Interviewer: Which surface does this nanobody cover on its target, the bacterial UPF0235 protein SAMN02745218_01748?

The target sequence: MVFLREEKEAVVFKVRVQPRAARNELAGLHEDALKIRLTAPPVEGEANEALRVFLARLLGVPRSQVEIAAGQKGRSKLIRVKGIAAGRILSLLETTTGARNNG

The starting binder: QVQLVESVGGLVQPGDSLRLSCAASGPTFDRYSFAWFRQVPGKEREFVSHIGRGGRTIYADSVEGRFTISRDSAKRTVYLQMNTLAPEDTAAYYCAAFLAGDGRSPPAPVYLSWGQGTLVTVSS

Here is the predicted structure of the unmutated complex.
């Protein structure tokens, strides 16, 4: 399952962060969120900035277009990305080995 | 490039089932992935279900176990079977199609097309 909203010029989705990982990666789904592994330490500001940088690179947008809309303090975050559509997120999930039917 | 036309929705009672269809016209149906979104007036369009080119499916948490997406290449049609409908499922339902471009770097572009939408009303 996945949480995803389409705004006029942005897409909104959930992320679940796993800090102190061996590498930065999209690791599929955790419940309705994209599971993101980060090498960054679990220091709130550092992990949040690492997440924005990783998502910007993954989605091909400037970092300024990636917003943590909610959940700055926790591992579960609501993300808004300007300049892409929901299809970009769904396409990534089709090709990620961890992205499977949770049926 | 692809044009999408949803079936007529309907007015149903809580607990009823309804099947939506989305006819896809244009080239290369099999190259597209499809999704259903829904929108309640005053809110953003929210994800309902997705079916990939290989037939893999993804659902929103709110519909998992009640809704089923499928595709039929021979009829060039995508379906959404909606069971155990409740008033909170009342929305305009939109079919969407997307095709990833054959890009190498940066991330490949994704082309997205929307249907016109169809209203499903579940009486309260």
């Amino acid at each position: 399952m996945v949480f995803l909203r389409e705004e006029k010029e942005a897409v909104v989705f959930k992320v679940r962060v796993q800090p102190r990982a061996a590498r930065n990666e999209l690791a599929g789904l955790h419940e309705d969120a994209l599971k993101i592994r980060l090498t960054a330490p679990p220091v709130e500001g550092e992990a949040n900035e690492a997440l924005r940088v990783f998502l910007a690179r993954l989605l091909g947008v400037p970092r300024s277009q990636v917003e943590i809309a909610a959940g700055q303090k926790g591992r579960s975050k609501l993300i808004r990305v300007k300049g892409i559509a929901a299809g970009r997120i769904l396409s990534l999930l089709e090709t990620t080995t961890g992205a499977r039917n949770n049926g | 490039q692809v044009q999408l036309v949803e079936s007529v929705g309907g007015l149903v009672q809580p607990g009823d089932s309804l099947r939506l269809s989305c006819a896809a016209s244009g080239p290369t149906f099999d190259r597209y992935s499809f999704a259903w979104f829904r929108q309640v007036p005053g809110k953003e369009r929210e994800f309902v279900s997705h079916i990939g080119r290989g037939g893999r499916t993804i659902y929103a948490d709110s519909v998992e176990g009640r809704f089923t997406i499928s595709r039929d290449s021979a009829k060039r049609t995508v379906y959404l079977q909606m069971n155990t409908l409740a008033p909170e499922d009342t929305a305009a339902y939109y079919c969407a199609a997307f095709l990833a471009g054959d890009g190498r770097s940066p991330p490949a572009p994704v082309y997205l097309s929307w249907g016109q939408g169809t209203l499903v009303t579940v009486s309260s």

Designer: It covers the N-terminal strand and a helix near the C-terminus. Every structure here, and every gain, loss or tie, is computed rather than measured. Numbering runs sequentially along each chain, and mutations are always the binder's.

Interviewer: In T57S+P109Y, T57 grazes target N101 and P109 has no steady partner. Which binds more strongly, variant or start?

Designer: The start, by a wide predicted margin. The variant cannot be placed reliably, and those sparse contacts don't explain why.

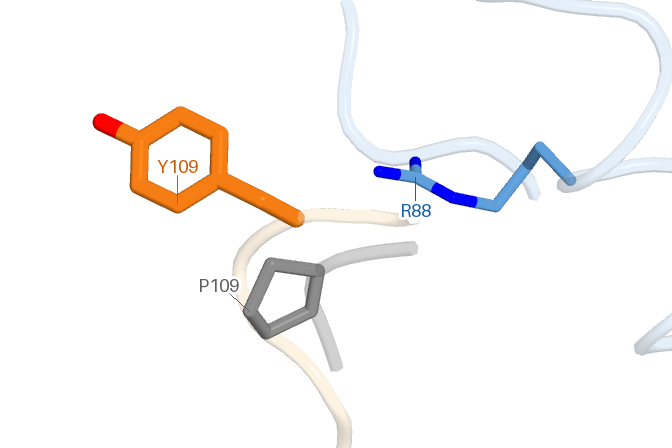
P109Y on the earlier pose near target R88, with the old side chain gray, the new orange and target residues blue. In every panel, a dashed line is a polar contact in that particular model; the text goes by what most predictions agree on, which may be fewer bonds.

Interviewer: With S33G+G52A, where S33 hydrogen-bonds to target E94 and G52 brushes it, does the hold change?

Designer: Yes, it is predicted to loosen greatly, leaving no dependable pose. Losing the serine hydroxyl may matter, but neither mutation is isolated.

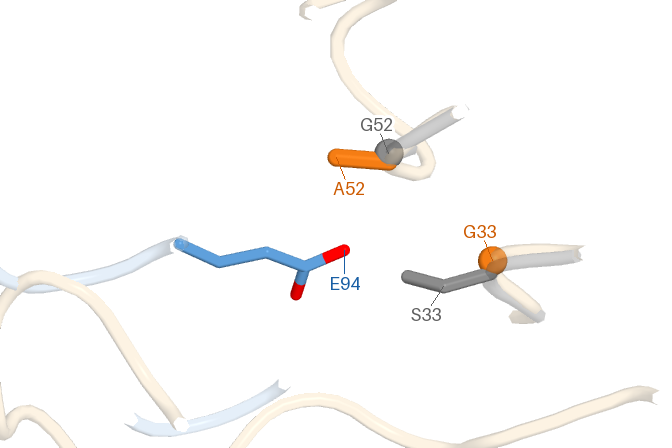
S33G+G52A on the earlier pose, beside target E94.

Interviewer: S105N changes a CDR3 residue without steady target contact. Which way does binding move?

Designer: Upward, in the prediction, so this becomes the running best. N105 also lacks a partner. Binder L112 gains target A85 while binder P107 loses target G60, so the effect may be indirect.

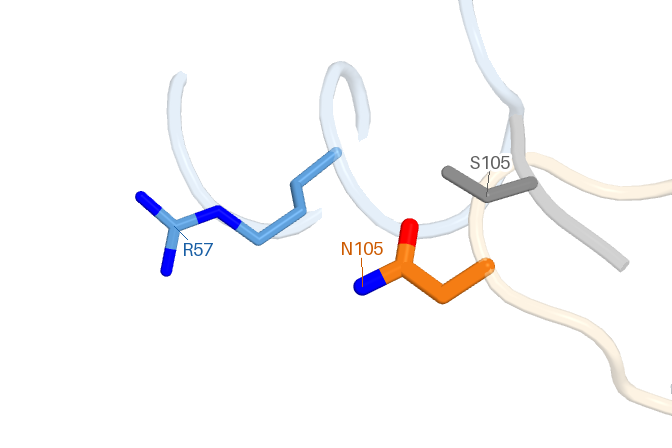
S105N near target R57, with the old binder laid onto the new pose.

Interviewer: In H50L+G52Y+A100Y, H50 rests against target L90 and E94, G52 grazes E94, and A100 grazes S91 and E94. How does it rank?

Designer: Far below the running best in predicted binding, with no trustworthy pose. Two tyrosines may crowd the helix, or the histidine may be missed.

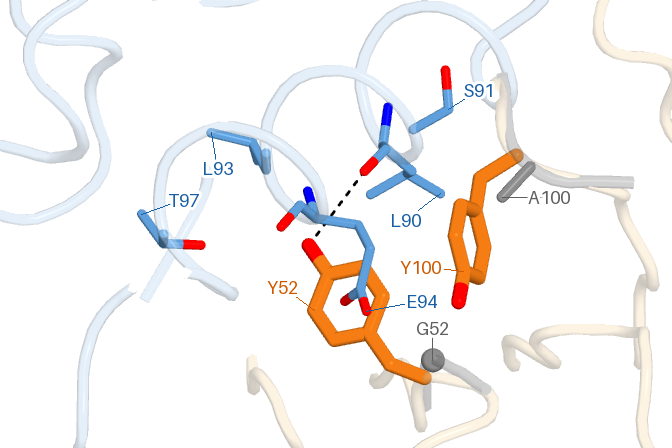
G52Y+A100Y with target L90, S91, L93, E94 and T97.

Interviewer: Does V110P+L112F alter the hold? V110 contacts target G87 and R88; L112 contacts A85 and G87.

Designer: Yes, the modelled hold falls sharply, and placement becomes uncertain. Proline could distort the loop, or phenylalanine could be too bulky.

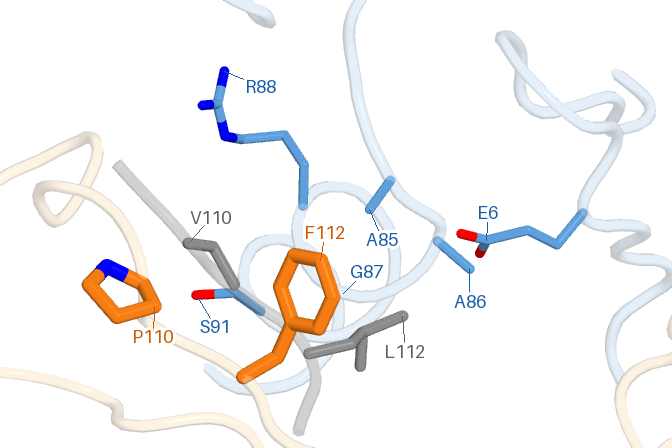
V110P+L112F on the earlier pose, near target A85, G87 and R88.

Interviewer: For R56K+V110L, R56 skims target L93, E94, T96, T97 and A99, and V110 meets G87 and R88. Up or down?

Designer: Steeply down, as computed, without a reliable pose. Both swaps are conservative, so exact shape may matter at either site.

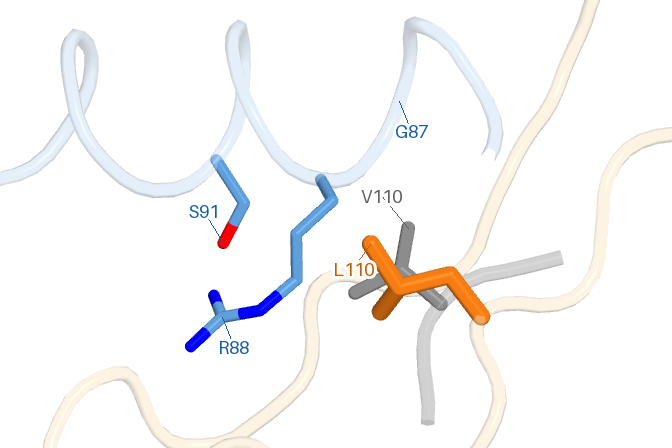
V110L with target G87, R88 and S91.

Interviewer: Rank A100P+Y111H against the running best. A100 lightly touches target S91 and E94; Y111 touches nothing steadily.

Designer: The variant is predicted stronger, and both mutations carry forward. P100 packs against target E94, H111 has no steady contact, and binder I58 gains target M1. Proline may stiffen CDR3 usefully, though its share is unknown.

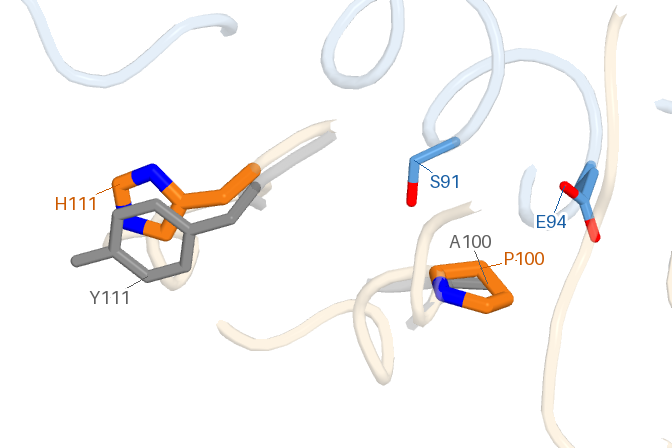
A100P+Y111H with target S91 and E94.

Interviewer: In H50Y+P107Q, H50 contacts target L90 and hydrogen-bonds to E94, while P107 lies against target L59, G60 and R88. Any difference in hold?

Designer: Yes, it is expected to weaken. Y50 keeps histidine's contacts, but Q107 only skims target R57, G60 and R88. Lost proline packing may contribute, despite a new salt bridge from binder R53 to target E94.

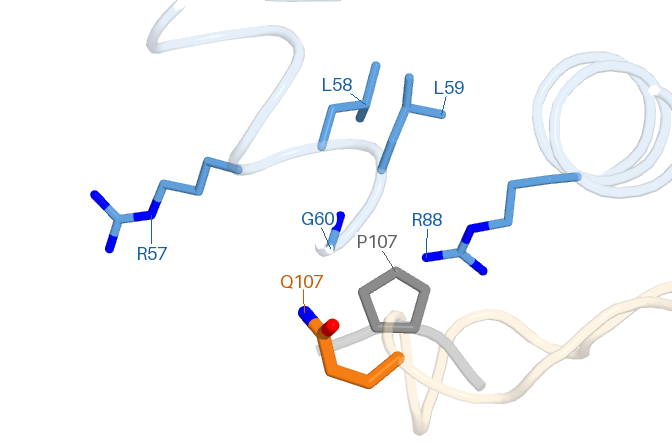
P107Q with target R57, L58, L59, G60 and R88.

Interviewer: Which direction for G101F+L112P? G101's backbone hydrogen-bonds to target S91, and L112 sits against A85 and G87.

Designer: Predicted binding drops a long way. F101 keeps that bond and adds target R88 and L92, while P112 retains only A85. Binder S33 and H50 lose their hydrogen bonds to target E94, which may outweigh the added packing.

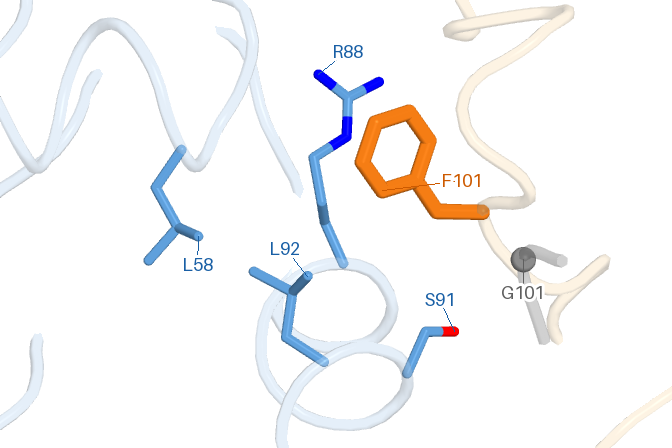
G101F with target L58, R88, S91 and L92.

Interviewer: G52A+G103E replaces glycines that brush target E94 and T95, respectively. Which design is stronger?

Designer: The variant, by prediction, and it becomes the running best. A52 packs against target E94. E103 contacts and hydrogen-bonds to target T95, and its negative charge pairs with target R100. Either could help. Since A52 is tolerated here, S33G looks the likelier cause of that earlier loss.

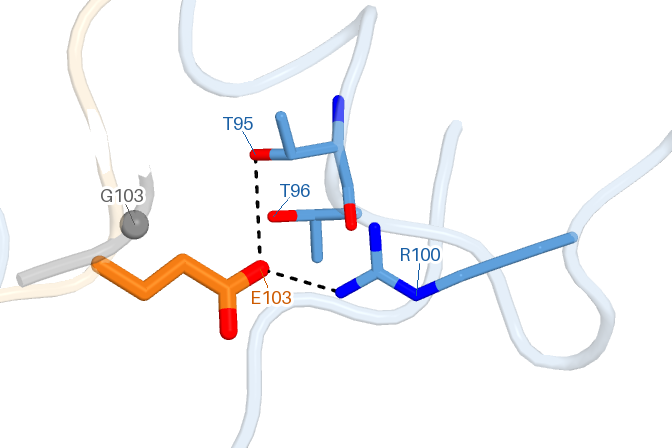
G103E with target T95, T96 and R100.

Interviewer: Does I58N+P106G+L112M hold differently? I58 covers target M1, V2 and L93, P106 has no steady partner, and L112 meets target G87.

Designer: Yes, the computed hold improves, so all three stay. N58 keeps only target V2, G106 remains unpartnered, M112 meets G87, and binder E103 loses its hydrogen bond. The contacts don't explain this gain.

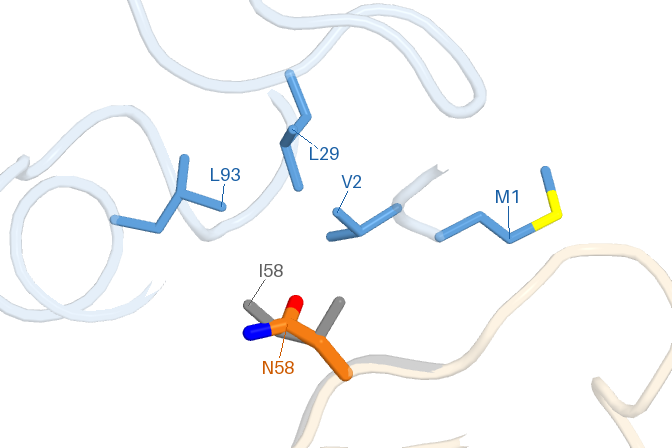
I58N with target M1, V2, L29 and L93.

Interviewer: F98N replaces a CDR3 ring lying on target G87, L90 and S91. Where does binding go?

Designer: Sharply downward in the model. N98 hydrogen-bonds to target S91 and the G87 backbone but loses L90, and binder G101 and A108 lose their backbone bonds. Polar contacts apparently cannot replace a broad hydrophobic face against this helix.

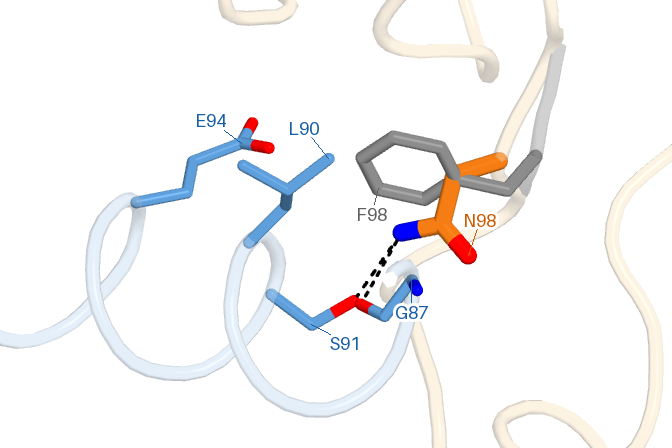
F98N with target G87, L90, S91 and E94.

Interviewer: How does G101D+E103G rank? G101 has its backbone bond to target S91, and E103 leans on T95.

Designer: The predictions look equivalent, so the running best stays. D101 keeps the bond and forms a salt bridge with target R88, while G103 loses contact. Gain and loss may cancel.

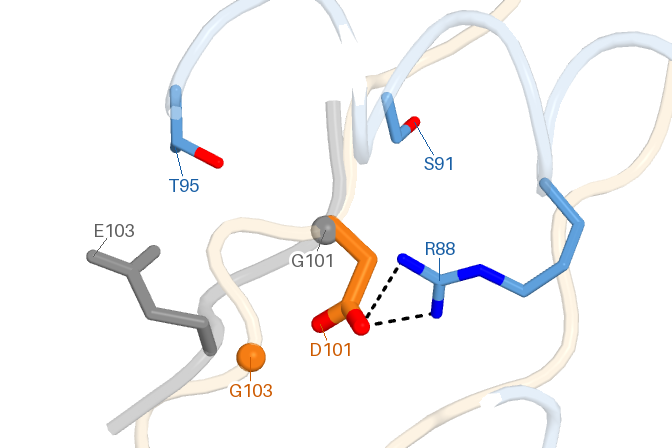
G101D+E103G with target R88, S91 and T95.

Interviewer: In S33V+A52L+E103I, S33 hydrogen-bonds to target E94, A52 packs against it, and E103 meets T95. Does the grip change?

Designer: Yes, much of the predicted grip goes. L52 still contacts target E94, but V33 only grazes it and binder H50 loses it. I103 skims target R88 and L92. Greasy groups probably suit that glutamate poorly, even though binder R53 gains a salt bridge to it.

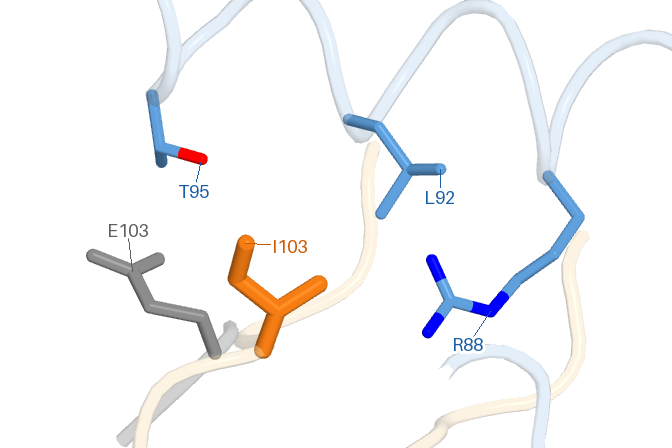
E103I with target R88, L92 and T95.

Interviewer: R53K swaps a CDR2 residue that just reaches target E94. Any shift?

Designer: Essentially none is predicted, and R53 stays. Lysine keeps the charge and the same glancing contact, which probably explains the tie.

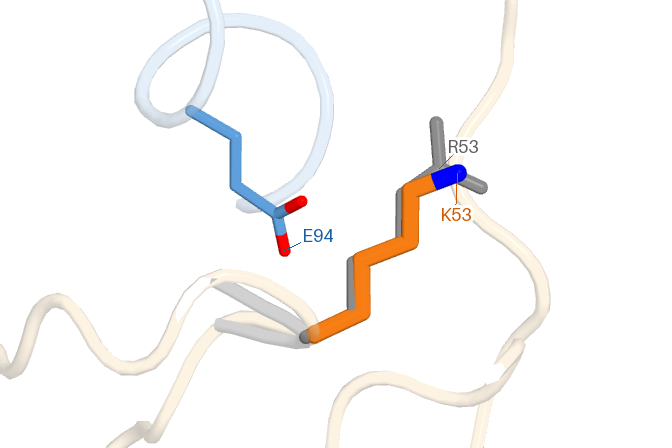
R53K beside target E94.

Interviewer: Rank M112I, where methionine lies against target G87.

Designer: The running best is predicted to bind more strongly. I112 only brushes target A85 and G87, and binder E44 loses target R5. Branching near the backbone may fit less well than leucine or methionine does.

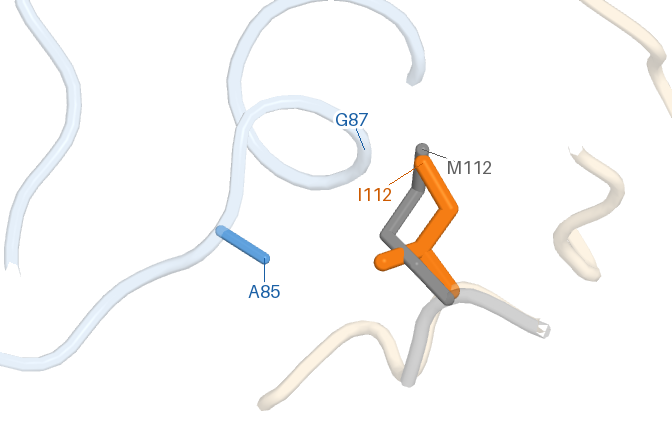
M112I with target A85 and G87.

Interviewer: With Y59L+V110T, Y59 pairs backbones with target V2, and V110 contacts G87 and R88. Is the hold different?

Designer: Yes, the modelled hold weakens. L59 preserves the pairing. T110 trades its packing for a backbone bond to target A85, and binder G101 and P107 lose contacts, suggesting that CDR3 shifts. This step isolates neither mutation.

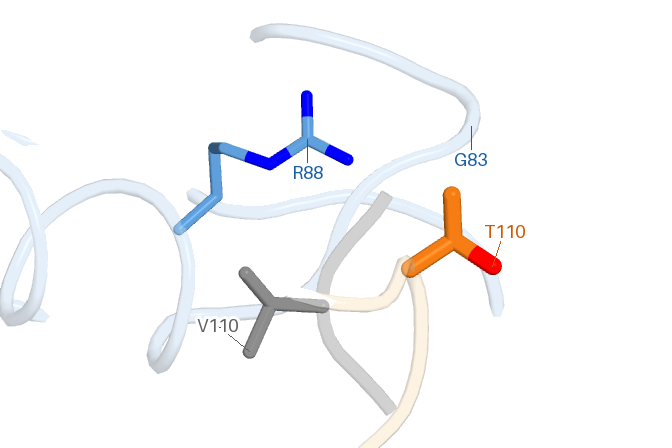
V110T near target G83 and R88, with the old binder laid onto the new pose.

Interviewer: And the direction for F98S, replacing the ring on target G87, L90 and S91?

Designer: Far downward by computation, with no credible pose. As with asparagine, a smaller polar group probably leaves that patch uncovered.

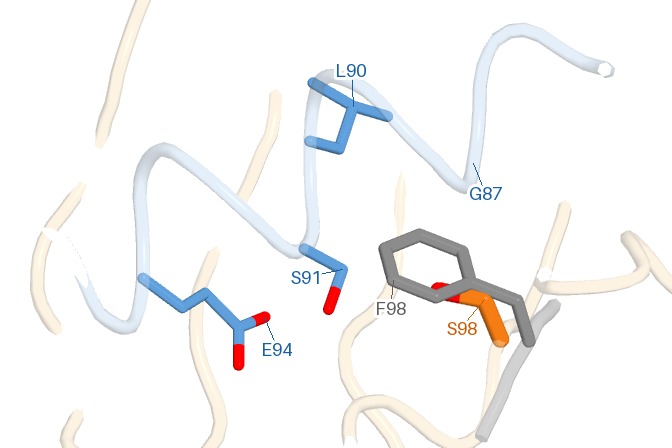
F98S with target G87, L90, S91 and E94.

Interviewer: Which design is best overall?

Designer: The one carrying G52A+I58N+A100P+G103E+S105N+P106G+Y111H+L112M. It is predicted to bind far better than the start, with a confidently modelled interface.

Its sequence: QVQLVESVGGLVQPGDSLRLSCAASGPTFDRYSFAWFRQVPGKEREFVSHIARGGRTNYADSVEGRFTISRDSAKRTVYLQMNTLAPEDTAAYYCAAFLPGDERNGPAPVHMSWGQGTLVTVSS

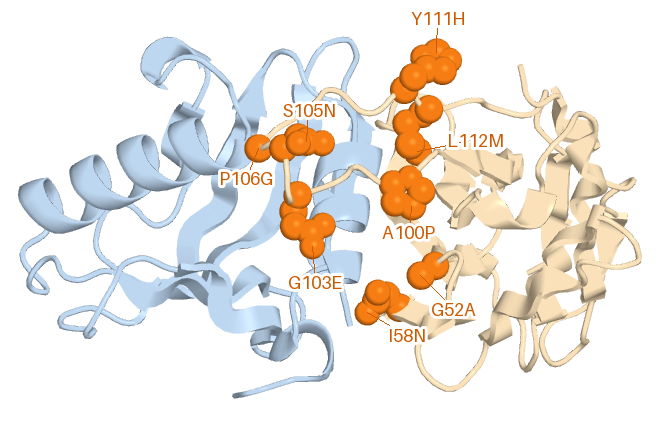
The final complex, target pale blue and binder pale orange, with side chains that differ from the start as orange spheres.

Interviewer: What does this target want from a binder?

Designer: The predictions favor hydrophobic cover along the helix: binder F98 on target G87, L90 and S91, supported by binder V110 and M112, with binder P107 on target L59 and G60. Around target E94, they favor hydrogen-bond donors at binder 33 and 50 and compact neighbors at 52 and 100. Binder R45, F47 and Y59 pair backbones with target E6, L4 and V2, though the first two are never varied.

They disfavor small polar residues at binder 98 and isoleucine at 112. Less certainly, because the mutations come in groups, they disfavor bulky or greasy replacements around target E94 and changes to binder V110. A new hydrogen bond or salt bridge is no guarantee of better predicted binding when existing packing is lost.